Tuning a minibinder against a Bacteroidales superoxide dismutase

The target is a protein listed as a superoxide dismutase from Bacteroidales, possibly just one domain of it.

Target sequence: MKFLATEQEIARADWTNKQSVLEAEARLVYTLYSEGTIREIYFTEEHDAILILETQSKEECLQILSTFPLVRGKLIRFDVKELLPYTGFQRLFKDHSTED

The site on the target spans a helix running from Gln19 to Tyr30, the loop around Trp15, and a neighbouring patch that includes Glu7, Phe43, His47 and Asp48. The binder is a 65-residue minibinder that meets it with two helices.

Starting binder: QAERRRRYRRLRRQAESLLRDIEDFLARHGGSDDPEDQVILFNYLRTFYKLLRKLAAVAAELAAS

Here is the predicted structure of the unmutated complex.
Amino acid sequence: MKFLATEQEIARADWTNKQSVLEAEARLVYTLYSEGTIREIYFTEEHDAILILETQSKEECLQILSTFPLVRGKLIRFDVKELLPYTGFQRLFKDHSTED
Amino acid sequence: QAERRRRYRRLRRQAESLLRDIEDFLARHGGSDDPEDQVILFNYLRTFYKLLRKLAAVAAELAAS
């Protein structure tokens, strides 16, 4: 299953002395990307992270994201949506009227 | 107003702390070709940029009041 995870700010986040958290976050993201759990990484023009994840369930996706050092430290959170395949092109290739 | 001034000072202290962390990282790893160090540096810089945007927004609110 594919998921869109979007970084969200936390109003009370305190970024003082977060070197180890920021470095650990980067290492975890690199590991998850290398092993294929994170399929794609993007940043918006506001520099918010956009992750495309491949997991077996939404529960697994949420569990993985909950282990992120920035999430555990209450510095960010993720908004998570399942991504469904686009099926609109199938209507262009109908060769019969088999609608039930 | 007083709430916005407190928020401004908190964000400024955080931005100053993060800048020192970036300078320290560059002193240790500046010029590294290691992909992991590049990912770490990028994460520092984007976090700093986002913090500066928040600081600028609060400063604009204070100037408008």

All structures and binding effects here come from computer prediction, not from the lab bench. Each step mutates the running best, initially the starting design, and is compared with it.

What do serine 17 to threonine, tyrosine 44 to threonine and lysine 50 to arginine do to the bound state? Result: it is predicted to be greatly destabilised. No reliable pose emerges. Binder Tyr44 lies against target Gln19, Leu22 and Glu23, a span threonine probably cannot cover. The other mutations may disturb Ser17's hydrogen bond to the backbone of target Asn17, or Lys50's salt bridges to target Glu7 and Asp48.

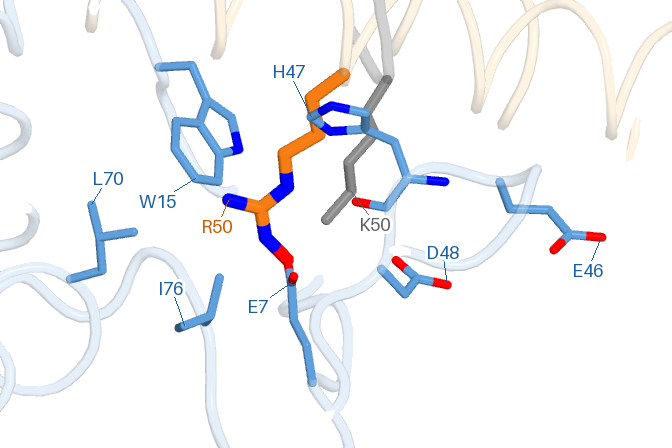
Lysine 50 to arginine near target Glu7, His47 and Asp48, with the old side chain gray, the new one orange and target residues blue. Dashes in these pictures mark polar contacts in a single prediction; some don't hold up in repeat predictions, and the text doesn't count them.

Is a variant with serine 17 to glutamate, aspartate 21 to isoleucine and arginine 46 to glutamine going to bind worse? Result: yes, far worse in the model. Binder Ser17 and Asp21 normally hydrogen-bond to target Asn17 and Gln19, while Arg46 pairs with target Glu7. With no credible complex to inspect, the cause stays open.

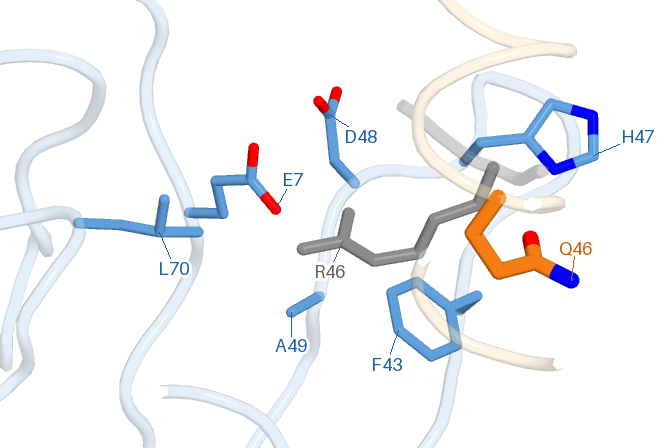
Arginine 46 to glutamine near target Glu7, Phe43 and His47.

Would skipping serine 17 to arginine with leucine 18 to serine mean missing a better binder? Result: no, predicted binding declines sharply. The model cannot place this variant with confidence. Arginine may be too bulky where binder Ser17 sits against target Thr16, and serine gives up Leu18's faint nonpolar contact with target Leu22.

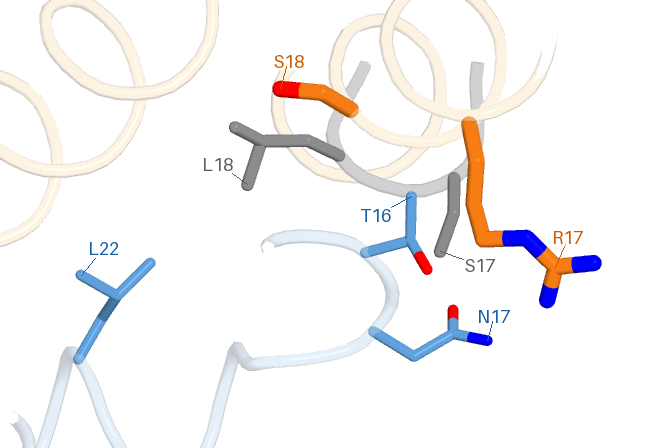
Serine 17 to arginine and leucine 18 to serine near target Thr16, Asn17 and Leu22.

Would phenylalanine 25 to tyrosine and leucine 51 to phenylalanine disrupt binding? Result: yes, severe disruption is predicted. Binder Phe25 only grazes target Glu23, while Leu51 rests on target Trp15. A rigid ring might fit poorly against that tryptophan, but no dependable pose is available to check.

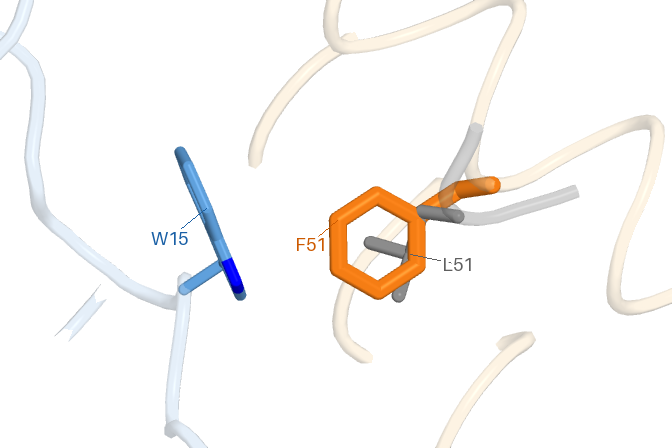
Leucine 51 to phenylalanine beside target Trp15.

Do aspartate 21 to threonine, glutamate 36 to tyrosine and arginine 46 to valine improve complementarity? Result: no, modelled binding worsens greatly. The binding mode becomes uncertain. The mutations remove the binder's salt bridges to target Arg27 and Glu7 and alter the partner of target Gln19, apparently without compensation. The starting design remains the running best.

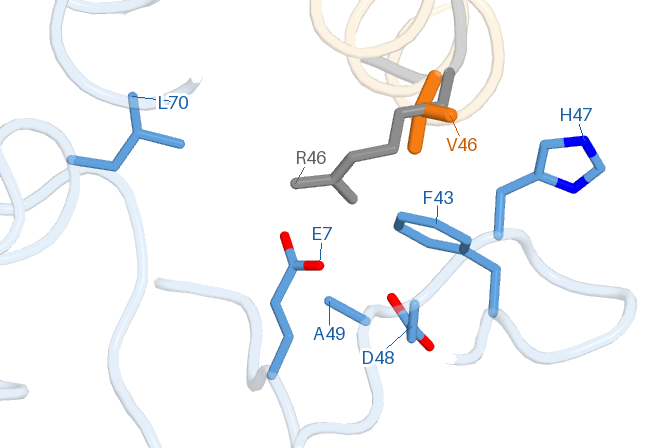
Arginine 46 to valine, overlaid on the earlier pose, near target Glu7, Phe43 and His47.

How does glutamate 36 to isoleucine affect the bound state? Result: it is predicted to be stabilised. In the binder's second helix, Glu36 forms a salt bridge with target Arg27, whereas isoleucine nestles against both Arg27 and target Tyr30. Covering the ring and the arginine's hydrocarbon stem seems worth more than the charge pair. This becomes the running best.

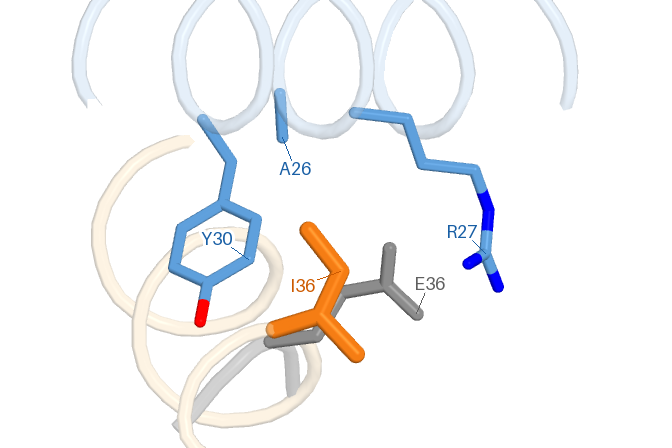
Glutamate 36 to isoleucine near target Ala26, Arg27 and Tyr30.

Will glutamine 14 to glycine, aspartate 21 to asparagine and isoleucine 40 to valine make a weaker binder? Result: yes, predicted binding is worse. Binder Asn21 still meets target Gln19, Val40 still meets target Glu23 and Ala26, and binder Arg7 gains a salt bridge to target Glu9. Glycine, however, loses Gln14's contact with target Asp14 and its hydrogen bond to the target's Trp15 backbone. That is a plausible cause, especially as glycine also loosens helices.

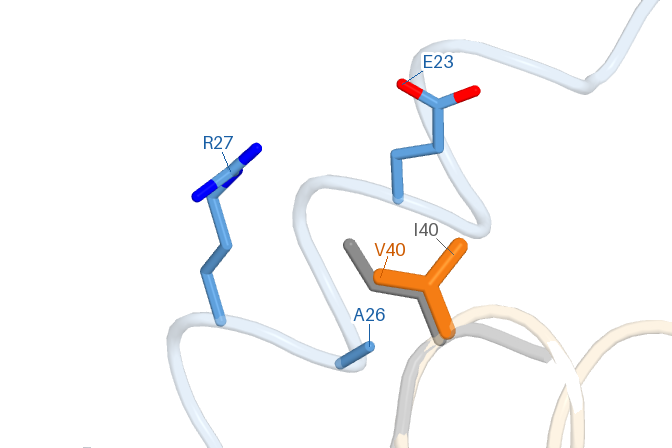
Isoleucine 40 to valine near target Glu23, Ala26 and Arg27.

Would leaving out asparagine 43 to arginine, tyrosine 44 to phenylalanine and arginine 46 to methionine mean missing a better binder? Result: yes, this variant is expected to bind better. Binder Arg43 exchanges a hydrogen bond to the target's Leu22 backbone for packing across target Leu22, Ala26 and Phe43. Phe44 gives up the hydrogen bond to target Glu23 and lies on target Gln19 and Leu22. Met46 stays against target Phe43 and His47 without the Glu7 salt bridge. Together they suggest that nonpolar contact can outweigh polar bonds here, and all three join the running best.

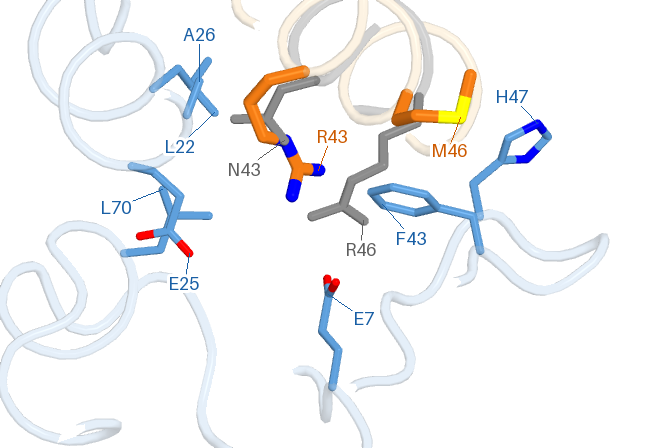
Arginine 46 to methionine and asparagine 43 to arginine near target Leu22, Ala26, Phe43 and His47.

Would aspartate 21 to tyrosine, arginine 43 to valine and threonine 47 to leucine disturb binding? Result: yes, badly, according to the prediction. No convincing complex forms. Valine lacks the reach of binder Arg43, leucine may crowd target Trp15 and Leu22 where Thr47 fits, and tyrosine adds bulk beside target Gln19.

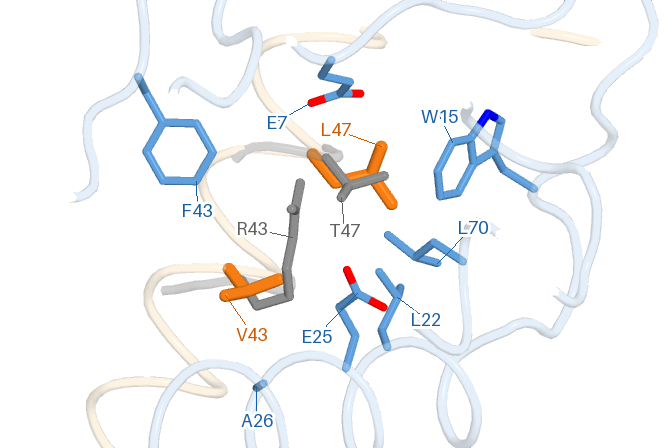
Arginine 43 to valine and threonine 47 to leucine near target Trp15, Leu22 and Phe43.

Does threonine 47 to serine improve the fit? Result: no, computed binding is far worse. Serine keeps the hydroxyl and lacks only a methyl group, yet the model loses confidence in the pose. Since binder Thr47 sits against target Trp15 and Leu22, that methyl probably fills an important small space.

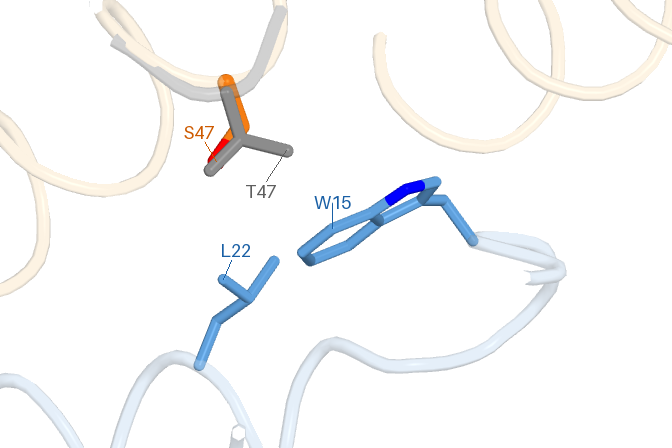
Threonine 47 to serine, overlaid on the earlier pose, beside target Trp15 and Leu22.

What is the impact of aspartate 21 to glutamate, valine 39 to alanine and leucine 51 to arginine on the bound state? Result: it is strongly destabilised in the model. No pose can be trusted. Alanine offers target Ala26 and Tyr30 less surface than binder Val39, arginine brings a charge to target Trp15, and glutamate lengthens the side chain facing target Gln19. Any of these could contribute.

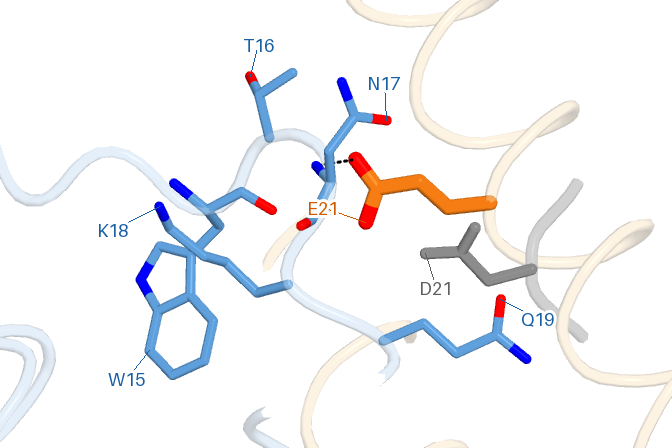
Aspartate 21 to glutamate near target Asn17, Lys18 and Gln19.

Is binding going to suffer with isoleucine 36 to leucine, arginine 43 to asparagine and phenylalanine 44 to asparagine? Result: yes, the predicted loss is large. The model finds no secure placement. Leucine is a modest change beside target Arg27 and Tyr30, so the likelier problem is two short polar side chains leaving target Leu22 poorly covered.

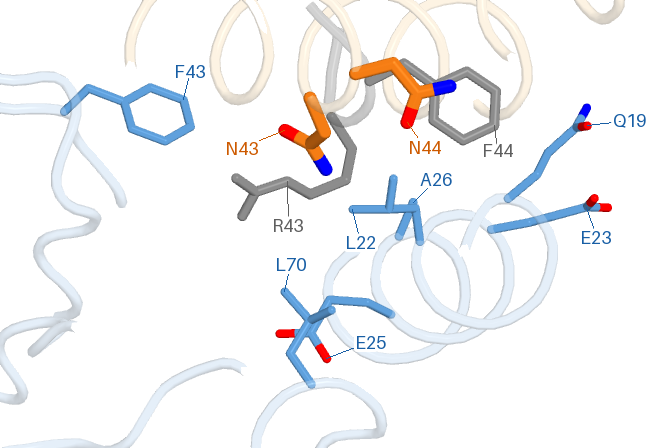
Arginine 43 and phenylalanine 44, each to asparagine, near target Gln19, Leu22 and Phe43.

Would passing over isoleucine 36 to valine, valine 39 to methionine and methionine 46 to glutamine mean missing a better binder? Result: yes, predicted binding improves. Binder Val36 retains target Arg27 and Tyr30, while the longer Met39 keeps Tyr30 and trades target Ala26 for Val29. Gln46 stays on target Phe43 and hydrogen-bonds to target His47. Binder Arg43 also leaves Ala26 and pairs with target Glu7. The credit cannot be divided, and the trio enters the running best.

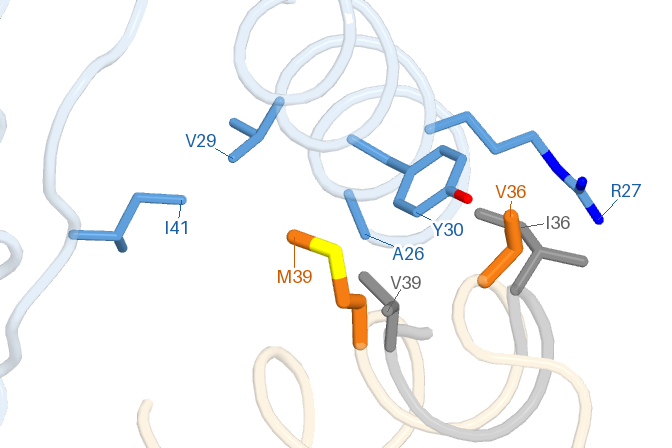
Valine 39 to methionine and isoleucine 36 to valine near target Arg27, Val29 and Tyr30.

Would glutamine 14 to leucine, phenylalanine 44 to tyrosine and glutamine 46 to isoleucine disrupt binding? Result: yes, a major disruption is expected. The complex is no longer confidently modelled. Neither leucine nor isoleucine can reproduce the glutamine side chains' hydrogen bonding, at the target's Trp15 backbone and His47 respectively. Tyr44 is a less obvious suspect, since the starting binder accommodates it.

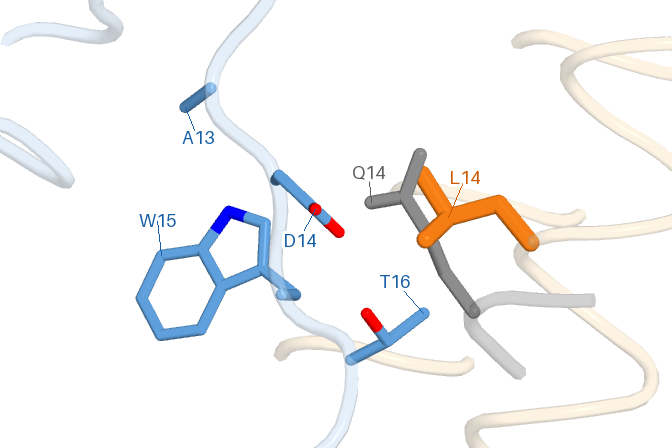
Glutamine 14 to leucine near target Asp14, Trp15 and Thr16.

Do glutamine 1 to asparagine and tyrosine 49 to leucine improve complementarity? Result: no, predicted binding is about the same. The binder's first residue has no lasting target contact either way, and Leu49 leans on target His47 as tyrosine does, so the ring seems dispensable. Neither mutation is kept.

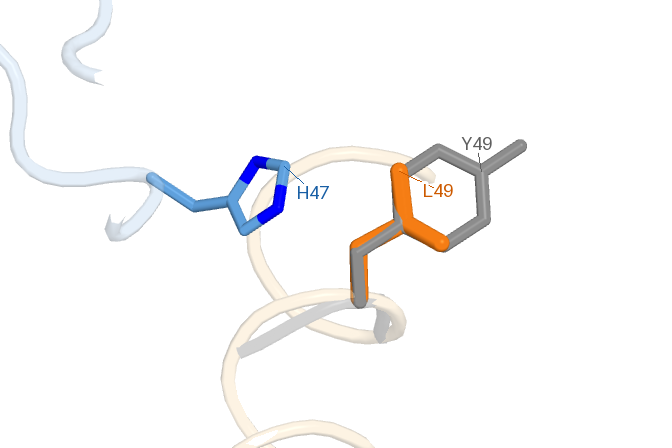
Tyrosine 49 to leucine beside target His47.

How do aspartate 21 to isoleucine and phenylalanine 25 to tryptophan affect the bound state? Result: it is predicted to be stabilised. In the binder's first helix, Ile21 maintains contact with target Gln19 without a charge, and the larger Trp25 settles onto target Glu23, which phenylalanine only brushes. Binder Arg43 returns to target Ala26 and releases Glu7. Both mutations are kept. Ile21 and Gln46 also appear in the unsuccessful second step, which points to Glu17 or the different background as the trouble there.

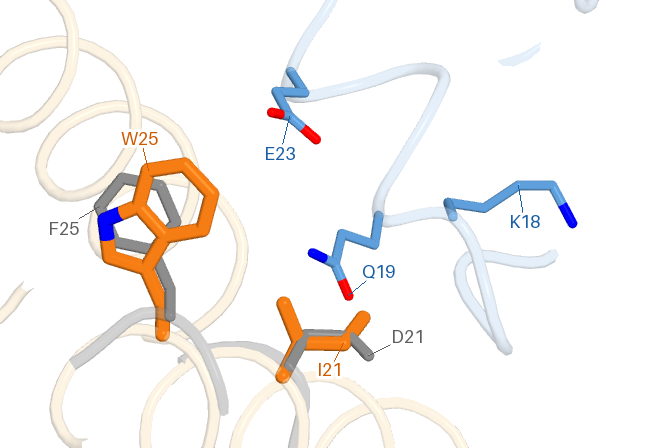
Aspartate 21 to isoleucine and phenylalanine 25 to tryptophan near target Lys18, Gln19 and Glu23.

That design is the overall best, with a confidently modelled interface and far better predicted binding than the start.

Final binder: QAERRRRYRRLRRQAESLLRIIEDWLARHGGSDDPVDQMILFRFLQTFYKLLRKLAAVAAELAAS

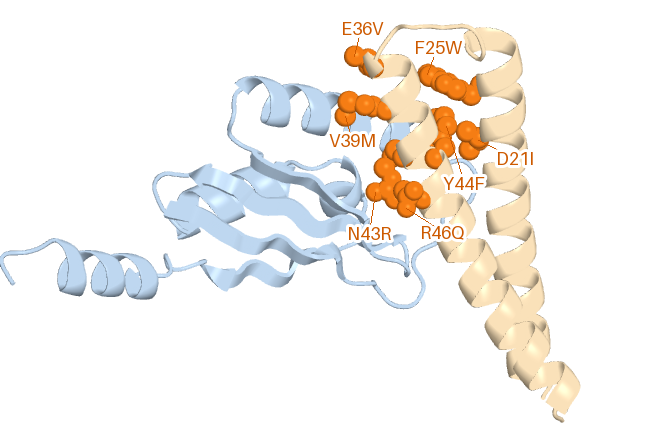
The whole final complex, with the target pale blue, the binder pale orange and side chains that differ from the start as orange spheres.

So what does this target want? The predictions favor broad, mostly nonpolar coverage of its helix. On the binder, that means a branched hydrophobic residue at 36 and methionine at 39 around target Tyr30, isoleucine at 40 over target Ala26, and a long Arg43 and aromatic Phe44 over target Leu22. Ile21 and Trp25 extend the cover to target Gln19 and Glu23. Most of these arrive in groups, and only position 36 shows a gain on its own.

Around the target's Trp15 loop, the predictions favor keeping binder Thr47 and, less certainly, Leu51 and the hydrogen-bonding Gln14 and Ser17. Binder Gln46 suits target His47, while Lys50 and Lys54 supply positive charge for target Asp48 and Glu9. Position 49 accepts leucine or tyrosine. The clearest thing to avoid is trimming Thr47 to serine. Replacing Ser17 or Leu51, or shortening the side chains at 43 and 44, also looks risky, though that evidence comes only from combined mutations.